# Fitting an antibody to a staphylococcal SarA/Rot regulator

The site on this target, a SarA/Rot family transcriptional regulator from Staphylococcus, mixes lysines, arginine and glutamate with exposed proline and tyrosine rings. A binder must cover the nonpolar surface without burying charges that lack a partner. All structures and outcomes described here are computed predictions, unverified by experiment.

Target sequence: VKKFFRDTKKKFNLNYEEIYILNHILRSESNEISSKEIAKCSEFKPYYLTKALQKLEELELVSKKRSLEDERTVIVIVTDSQKANIHKLISELEEYIKN

Starting antibody Fv: VH: EVQLVESGGGLVQPGGSLRLSCAASGFTFSKYYMNWVRQAPGKGLEWVGEIQPKKRSYTTHYAESVKGRFTISRDDSKNSLYLQMNSLKTEDTAVYYCARDAWTTTTGGYYYNAVGPWGQGTTVTVSS VL: DIVMTQTPLSLSVTPGQPASISCKSSQSLLLDLGYTYLNWVLQKPGQSPQRLIYEVSNRVSGVPDRFSGSGSGTDFTLKISRVEAEDVGVYYCMQDIEFWTFGQGTKLEIK

This is the structural model for those sequences.
């Protein structure tokens, strides 16, 4: 499993944390996903979660906004187009690994 | 009840090597990031490096001043943290502390905890 | 790298009087999870460092309520409302979001 993620880093320039978050987004029926929920499910140290979200935003796969309930926290936002792009990327990753 | 006890300090000549140990008890050692911090005589606190838990592949990071000379490792079965110091310099003379990272995976969220506790320290003297 | 800058570096206080220590970070310590990762650590003479304040203003269990922390973003303050003789030592602010970095320390002495 760990060798598996090292290979995906080399091919797709994505770390384990980024791939984890993308899969979490694909499993969600919502286009808005709380960073608190991602952190709770992943058990990532907050620094690594923040770096992963910054990378995904730089890649334009997600966007961030401040929570209406707690303006100090962040909500991850994906458009339907971005979700389709994430799905393609994860599918390509899965096919690469099979081969 | 959480305890960290450093050992292995001593006198060593420049260019020499020394290995420090930190024995941990009172918490689930294997789940925590661990850190080394040092303090030169009469000076402030300086972070030396970190080691991450098994889930993070035991990844290490180091301060620039020690990178390439110091190696942090851990043995989760012995609840022990280690600092291997090679190519020692006089400026490495310090009291060395191990410290637990504040990160926790406790149920109920991602609340910040205080950094520490800290060990009592072990003294390394690098002198001709 | 996040640089932590303390002022003053030395403070001499008459017992019973207040003390204030400033800490500034080179970048915001607020992360996406809504926490600000700013700690205060006290090292009393001849002792190892001990935890004092975490997340800006939360006192560690056993720390007297005369100690209070405040601030946000990049600017932080530790206040002692009435300094006592046992408060002497060196106070460090530190961040723990991108590895660890400490301020230079503020030595508190009694006049």
């Amino acid at each position: 499993v760990k060798k598996f993620f090292r290979d995906t880093k080399k091919k797709f320039n994505l770390n384990y944390e980024e791939i984890y978050i993308l899969n979490h987004i694909l499993r969600s029926e919502s286009n808005e996903i709380s960073s608190k929920e991602i952190a709770k499910c992943s058990e990532f140290k907050p620094y690594y979660l923040t770096k992963a979200l910054q990378k995904l935003e730089e890649l334009e796969l997600v966007s961030k906004k401040r929570s209406l309930e707690d303006e100090r926290t962040v909500i991850v936002i994906v458009t339907d187009s971005q979700k389709a792009n994430i799905h393609k990327l994860i599918s390509e990753l899965e096919e690469y690994i099979k081969n | 009840e959480v305890q960290l006890v450093e050992s292995g300090g001593g006198l060593v000549q420049p260019g020499g090597s020394l290995r420090l140990s930190c024995a941990a008890s009172g918490f689930t050692f294997s789940k925590y990031y661990m850190n080394w911090v040092r303090q030169a005589p009469g000076k402030g606190l300086e972070w030396v490096g970190e080691i991450q838990p098994k889930k993070r592949s035991y990844t290490t990071h180091y301060a620039e001043s020690v990178k390439g000379r110091f190696t942090i490792s851990r043995d989760d079965s012995k609840n022990s943290l280690y600092l291997q110091m090679n190519s020692l310099k006089t400026e490495d003379t310090a009291v060395y502390y191990c410290a637990r990272d504040a990160w926790t995976t406790t149920t109920g969220g991602y609340y910040y905890n205080a950094v520490g506790p800290w060990g009592q320290g072990t003294t390394v003297t690098v002198s001709s | 790298d996040i640089v932590m800058t303390q002022t003053p570096l030395s403070l001499s206080v008459t017992p019973g009087q207040p003390a204030s220590i400033s800490c500034k970070s080179s970048q915001s310590l607020l992360l996406d999870l809504g926490y600000t990762y700013l700690n205060w650590v006290l090292q009393k003479p001849g002792q190892s460092p001990q935890r004092l304040i975490y997340e800006v203003s939360n006192r560690v269990s056993g720390v007297p309520d005369r100690f209070s922390g405040s601030g946000s973003g990049t600017d932080f303050t530790l206040k002692i409302s009435r300094v006592e003789a046992e408060d002497v030592g060196v106070y460090y602010c530190m961040q723990d979001i991108e590895f660890w970095t400490f301020g230079q320390g503020t030595k508190l002495e009694i006049k």

H: and L: mark the binder's heavy and light chains, and unprefixed residues belong to the target. Numbering is sequential along each chain. Each mutant is made from and compared with the current lead, initially the starting antibody.

## Mutant 1

Do serine in place of H:Gln52, proline in place of H:Trp103, isoleucine in place of L:Asp32 and lysine in place of L:Glu98 favour or disfavour binding?

They are predicted to disfavour it. In the current lead, H:Gln52 and L:Glu98 hydrogen-bond to Tyr48 and Tyr47 respectively, H:Trp103 covers Glu43 through Pro46, and L:Asp32 pairs with Lys64. The mutant cannot be placed reliably, and no single substitution can be blamed.

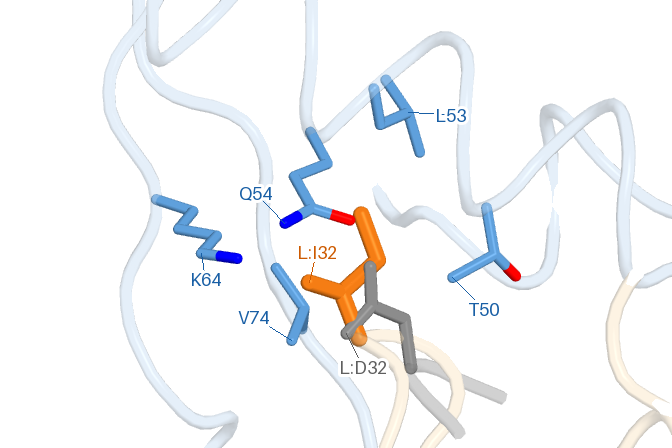
Isoleucine in place of L:Asp32 near Lys64 and Val74, with the old side chain gray, the new one orange and target residues blue. Each close-up shows one of several predicted models, with close polar atoms joined by dashes; a bond that most other predictions lack is treated as absent in the text.

## Mutant 2

Do glutamate in place of H:Lys54, histidine in place of H:Ser57 and leucine in place of L:Glu98 sacrifice binding strength?

No, predicted strength is about the same, and the current lead stays. Both CDR-H2 positions have little target contact. Leucine in CDR-L3 loses the Tyr47 hydrogen bond but rests against Tyr47 and Tyr48, perhaps an even trade.

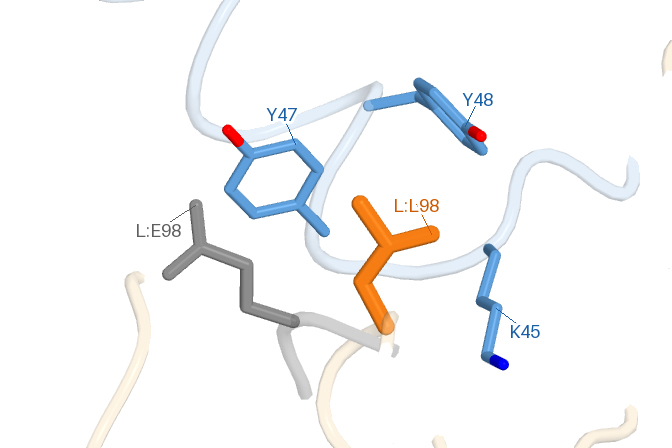
Leucine in place of L:Glu98 near Tyr47 and Tyr48, with the old binder overlaid on the new pose.

## Mutant 3

Is binding preserved, improved or reduced with lysine in place of L:Glu98 alone?

Predicted binding improves, and this becomes the current lead. Lysine lies against Tyr47 without glutamate's hydrogen bond, and its long, cationic side chain may suit the aromatic ring. Elsewhere, H:Tyr110 meets Lys36 and L:Asp32 meets Thr50, while other CDR-L1 contacts lapse.

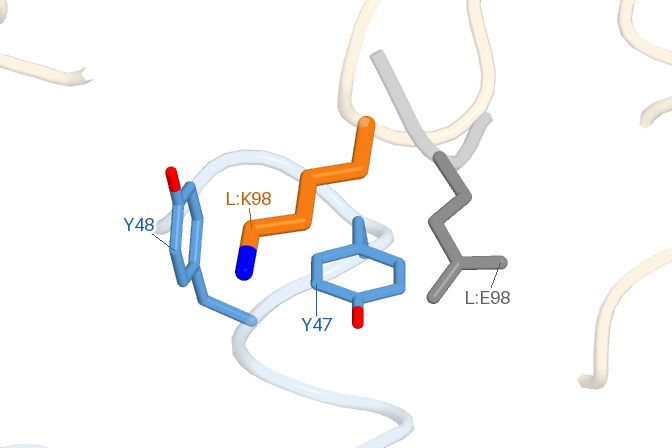
Lysine in place of L:Glu98 near Tyr47 and Tyr48.

## Mutant 4

Does phenylalanine in place of H:Thr105 favour or disfavour binding?

It is predicted to disfavour binding. This CDR-H3 threonine rests against Glu43. The mutant has no dependable bound arrangement, so contacts cannot explain the loss.

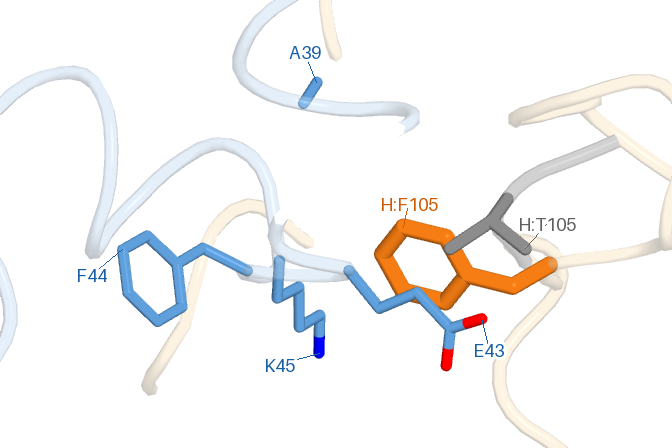
Phenylalanine in place of H:Thr105 near Ala39 and Glu43.

## Mutant 5

Does glutamate in place of H:Tyr33 sacrifice binding strength?

Yes, predicted strength falls. The CDR-H1 tyrosine lies against Lys45 and Tyr48. An acid could in principle pair with Lys45, but the mutant's placement is too uncertain to show whether anything replaces the ring's packing.

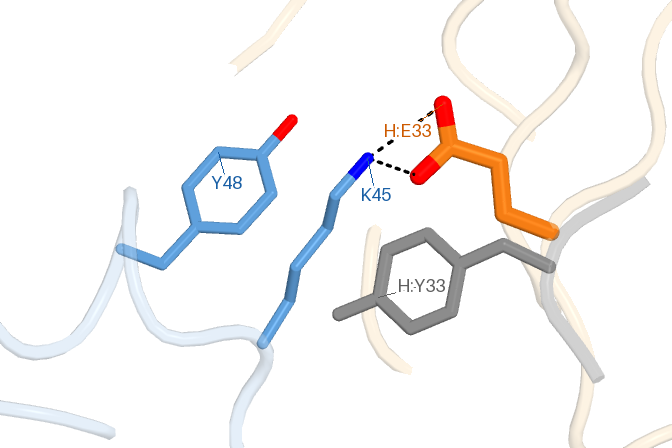
Glutamate in place of H:Tyr33 near Lys45 and Tyr48.

## Mutant 6

Is binding preserved, improved or reduced with aspartate in place of H:Tyr33, phenylalanine in place of H:Thr105 and tryptophan in place of L:Gln27?

Modelled binding is reduced. The replaced heavy-chain residues touch Lys45, Tyr48 and Glu43, whereas L:Gln27 in CDR-L1 has no lasting partner. No trustworthy complex emerges, leaving the cause unresolved.

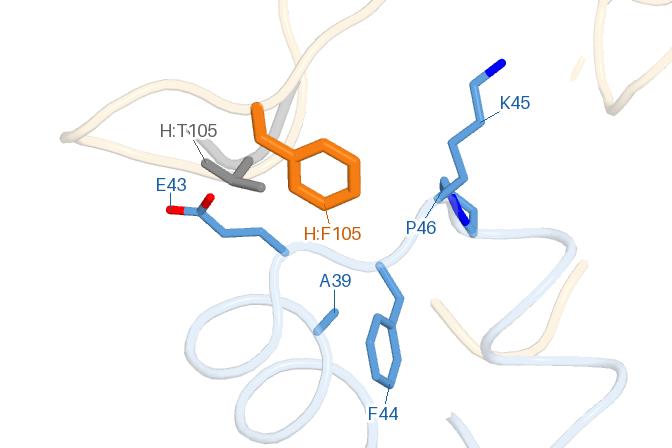
Phenylalanine in place of H:Thr105 near Ala39, Glu43 and Pro46.

## Mutant 7

Does asparagine in place of H:Thr105 favour or disfavour binding?

It is expected to disfavour binding. Asparagine lacks the methyl group and branching of the threonine beside Glu43, but without a reliable pose the reason remains unclear.

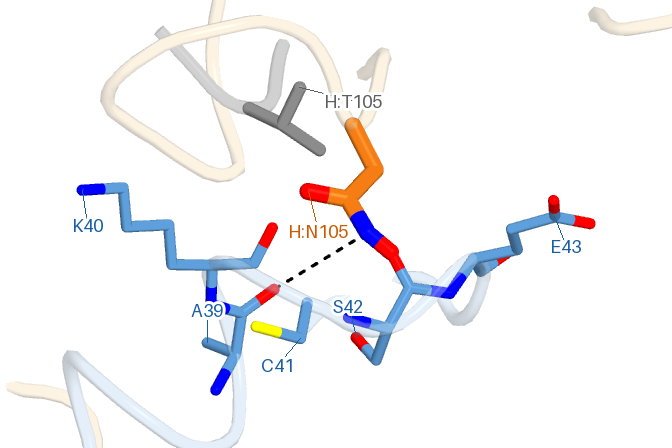
Asparagine in place of H:Thr105 near Ala39, Lys40 and Glu43.

## Mutant 8

Do aspartate in place of H:Tyr33, phenylalanine in place of H:Arg56, valine in place of L:Leu33 and alanine in place of L:Ile97 sacrifice binding strength?

No, predicted strength improves greatly, and all four enter the current lead. H:Asp33 forms a salt bridge with Lys45, as H:Glu50 now does too. H:Phe56 exchanges arginine's bridge to Glu17 for packing against Glu43 and Phe44. L:Val33 keeps Ala39 and Pro46 but releases Ser35 and Leu49, while L:Ala97 largely withdraws from Tyr47.

Surrounding Lys45 with acids plausibly helps. However, mutant 6 carries the same aspartate, so its value probably depends on the accompanying residues.

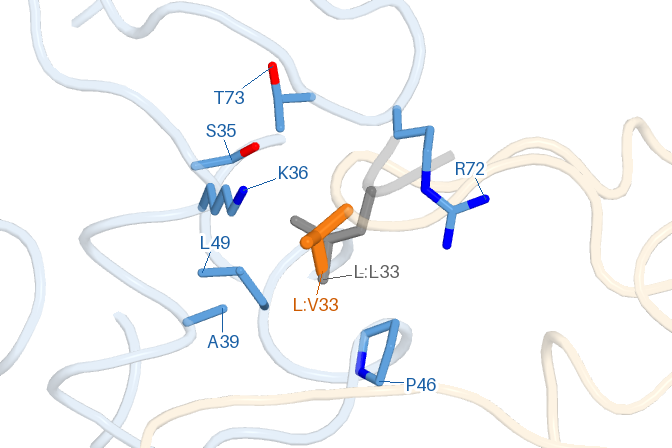
Valine in place of L:Leu33 near Ser35, Ala39, Pro46 and Leu49.

## Mutant 9

Is binding preserved, improved or reduced with phenylalanine in place of H:Thr105, aspartate in place of H:Gly116 and tryptophan in place of L:Gln27?

Predicted binding is greatly reduced. H:Phe105 touches Lys40 as well as Glu43, and L:Trp27 reaches Tyr47, but H:Trp103 loses Lys45 and H:Phe56 loses Phe44. Neither H:Gly116 nor H:Asp116 holds the target, so any effect there is presumably indirect, perhaps through the shape of CDR-H3.

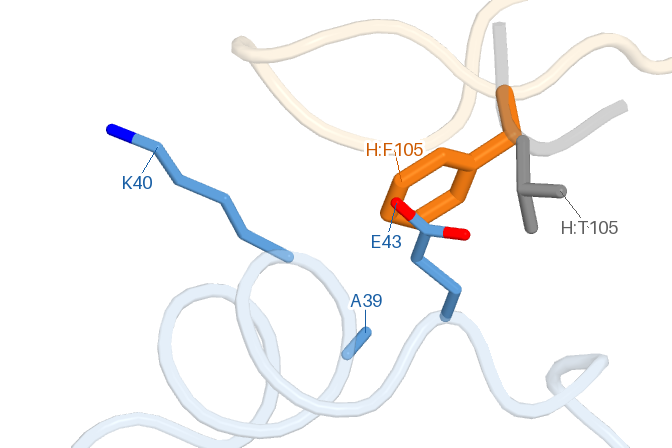
Phenylalanine in place of H:Thr105 near Ala39, Lys40 and Glu43.

## Mutant 10

Does glutamate in place of L:Leu30 favour or disfavour binding?

It is predicted to disfavour binding strongly. This CDR-L1 leucine leans on Arg66, whereas glutamate only grazes Arg72 and forms no salt bridge. L:Asp32 also loses Thr50. Nearby positive charge apparently cannot repay the lost packing.

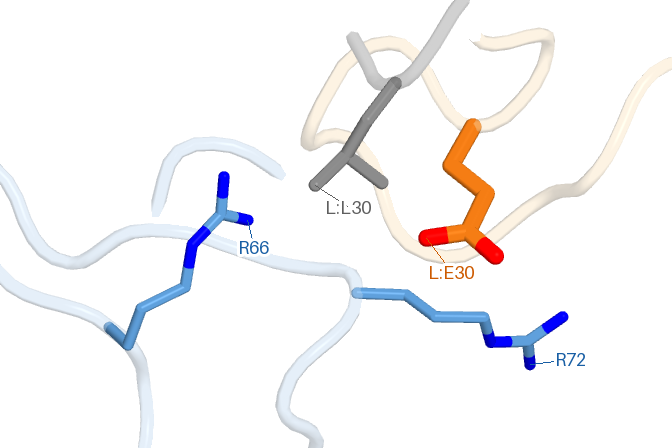
Glutamate in place of L:Leu30 near Arg66 and Arg72.

## Mutant 11

Do glutamate in place of H:Asp101, phenylalanine in place of H:Thr105 and serine in place of H:Thr107 sacrifice binding strength?

No, computed strength improves, and these CDR-H3 substitutions join the current lead. H:Glu101 keeps the Lys45 salt bridge, and H:Ser107, like its predecessor, has no steady partner. H:Phe105 sits against Ala39 and Lys40 instead of Glu43. H:Tyr111 gains Ala39, Pro46 and a hydrogen bond to the Phe44 backbone. Given phenylalanine's earlier showings, its companions may let the loop settle differently.

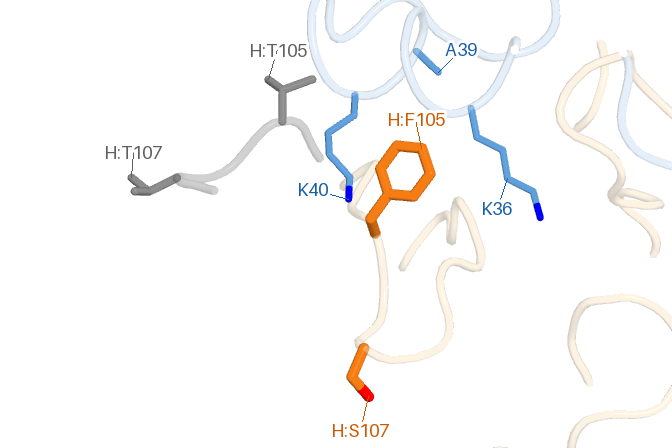
Phenylalanine in place of H:Thr105 and serine in place of H:Thr107 near Lys36, Ala39 and Lys40, with the old binder overlaid on the new pose.

## Mutant 12

Is binding preserved, improved or reduced with tryptophan in place of both H:Gln52 and H:Phe105, and tyrosine in place of L:Glu55?

Predicted binding is reduced. H:Trp52 covers Tyr48 and Lys45, which glutamine only brushes, and H:Trp105 adds Lys36. But L:Tyr55 in CDR-L2 gives up the Arg72 salt bridge, and H:Glu50 and H:Glu101 lose Lys45. The added bulk may cost more in charge pairing than it returns.

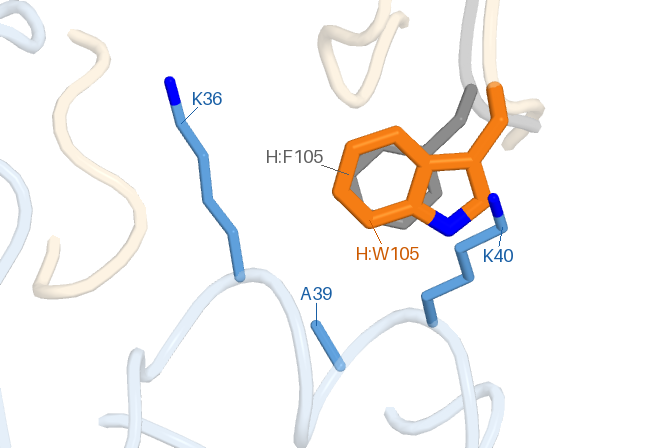
Tryptophan in place of H:Phe105 near Lys36, Ala39 and Lys40.

## Mutant 13

Does tryptophan in place of L:Gln27 alone favour or disfavour binding?

It is predicted to disfavour binding. Neither side chain steadily engages the target here. The hydrogen bond from H:His61 to Tyr48 and the contact of L:Leu30 with Arg72 disappear, suggesting an indirect disturbance.

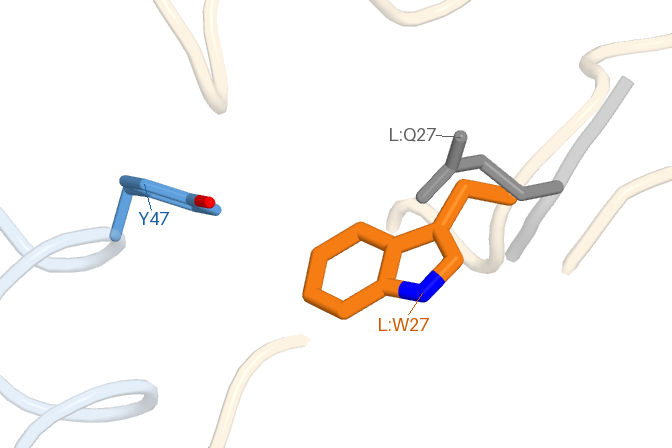
Tryptophan in place of L:Gln27, shown with Tyr47.

## Mutant 14

Does threonine in place of H:Gly109 sacrifice binding strength?

Yes, predicted strength falls sharply. Glycine has no stable target contact, and threonine merely skims Lys36. Yet H:Tyr111 loses Ala39, Pro46 and its bond to the Phe44 backbone. Glycine probably permits a CDR-H3 shape that positions this tyrosine.

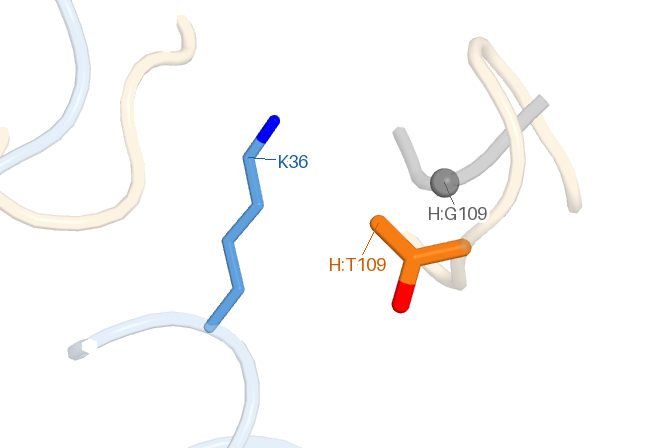
Threonine in place of H:Gly109 near Lys36.

## Mutant 15

Is binding preserved, improved or reduced with serine in place of H:Lys55?

Modelled binding is reduced. The CDR-H2 lysine forms a salt bridge with Glu43, which short, neutral serine cannot replace. That loss may unsettle other contacts, since bonds to Phe44, Lys45 and Tyr48 also lapse.

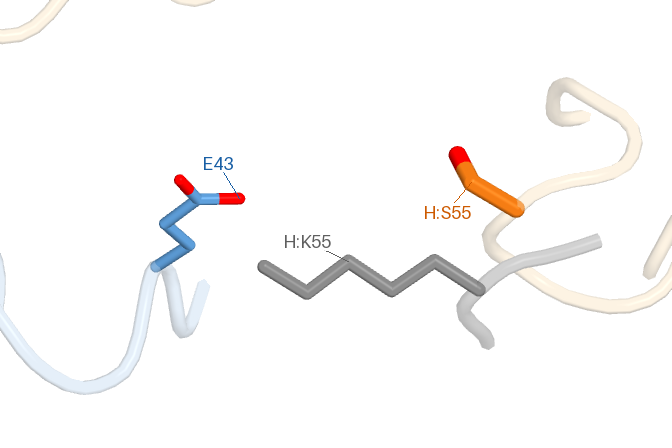
Serine in place of H:Lys55, shown with Glu43.

## Mutant 16

Do lysine in place of H:Phe56, tyrosine in place of H:Trp103, threonine in place of H:Phe105 and isoleucine in place of L:Asp32 favour or disfavour binding?

They are predicted to disfavour it strongly. H:Phe56 is by now peripheral, but H:Trp103 covers Lys45 and Pro46, and H:Phe105 covers Ala39 and Lys40. L:Asp32 pairs with Lys64, which isoleucine cannot do. The mutant yields no credible pose, and the individual effects cannot be separated.

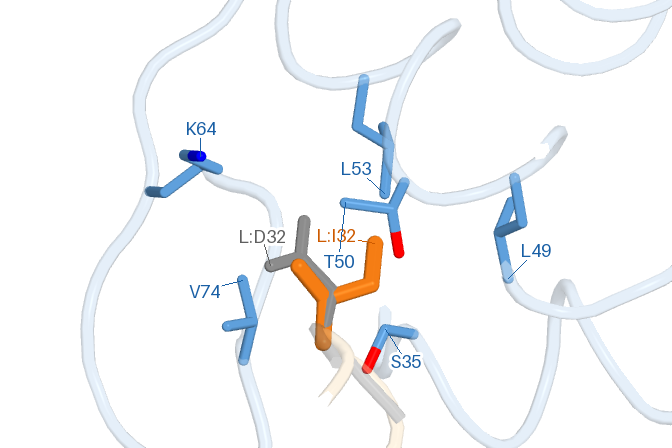
Isoleucine in place of L:Asp32 near Ser35, Thr50, Lys64 and Val74.

## Mutant 17

Do valine in place of both L:Leu30 and L:Phe99, and tyrosine in place of both L:Leu31 and L:Glu55, sacrifice binding strength?

No, predicted strength is roughly preserved, and the current lead stays. L:Tyr31 covers Pro46, Tyr47 and Thr50 as leucine does, and L:Val99, like phenylalanine, hardly reaches Tyr48. L:Val30 and L:Tyr55 lose Arg72, but H:Tyr110 now meets it and L:Asp32 pairs with Arg66, possibly compensating.

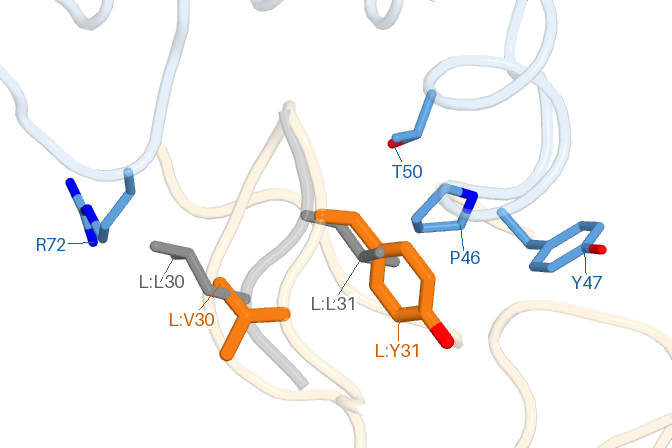
Tyrosine in place of L:Leu31 and valine in place of L:Leu30, shown with Pro46, Tyr47, Thr50 and Arg72.

## What this target wants

The best design overall is mutant 11, which also carries the substitutions of mutants 3 and 8. Its interface is confidently modelled, and it is predicted to bind far better than the starting antibody.

Its sequence: VH: EVQLVESGGGLVQPGGSLRLSCAASGFTFSKYDMNWVRQAPGKGLEWVGEIQPKKFSYTTHYAESVKGRFTISRDDSKNSLYLQMNSLKTEDTAVYYCAREAWTFTSGGYYYNAVGPWGQGTTVTVSS VL: DIVMTQTPLSLSVTPGQPASISCKSSQSLLLDVGYTYLNWVLQKPGQSPQRLIYEVSNRVSGVPDRFSGSGSGTDFTLKISRVEAEDVGVYYCMQDAKFWTFGQGTKLEIK

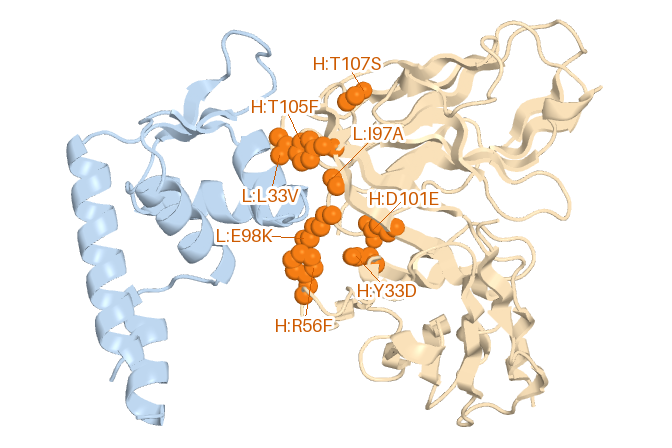
The whole final complex, with the target pale blue, the binder pale orange and side chains that differ from the start as orange spheres.

The predictions favour acids around Lys45 (H:Asp33, H:Glu50 and H:Glu101) and a positive charge, H:Lys55, opposite Glu43. They favour aromatic cover over Ala39, Lys40 and Phe44 through Pro46, supplied by H:Trp103, H:Phe105 and H:Tyr111, with H:Gly109 probably shaping the loop. H:Asp33 and H:Phe105 appear in gains only within particular combinations, so they are best kept with their companions.

On the light chain, the predictions favour L:Lys98 against Tyr47, nonpolar contact with Pro46 from L:Leu31 and L:Val33, and the acidic L:Asp32 beside Lys64, its backbone bonded to Ser35, Thr50 and Val74.

They argue against glutamate in place of L:Leu30, tryptophan in place of L:Gln27, threonine in place of H:Gly109, and extra bulk that comes at the expense of the Lys45 salt bridges.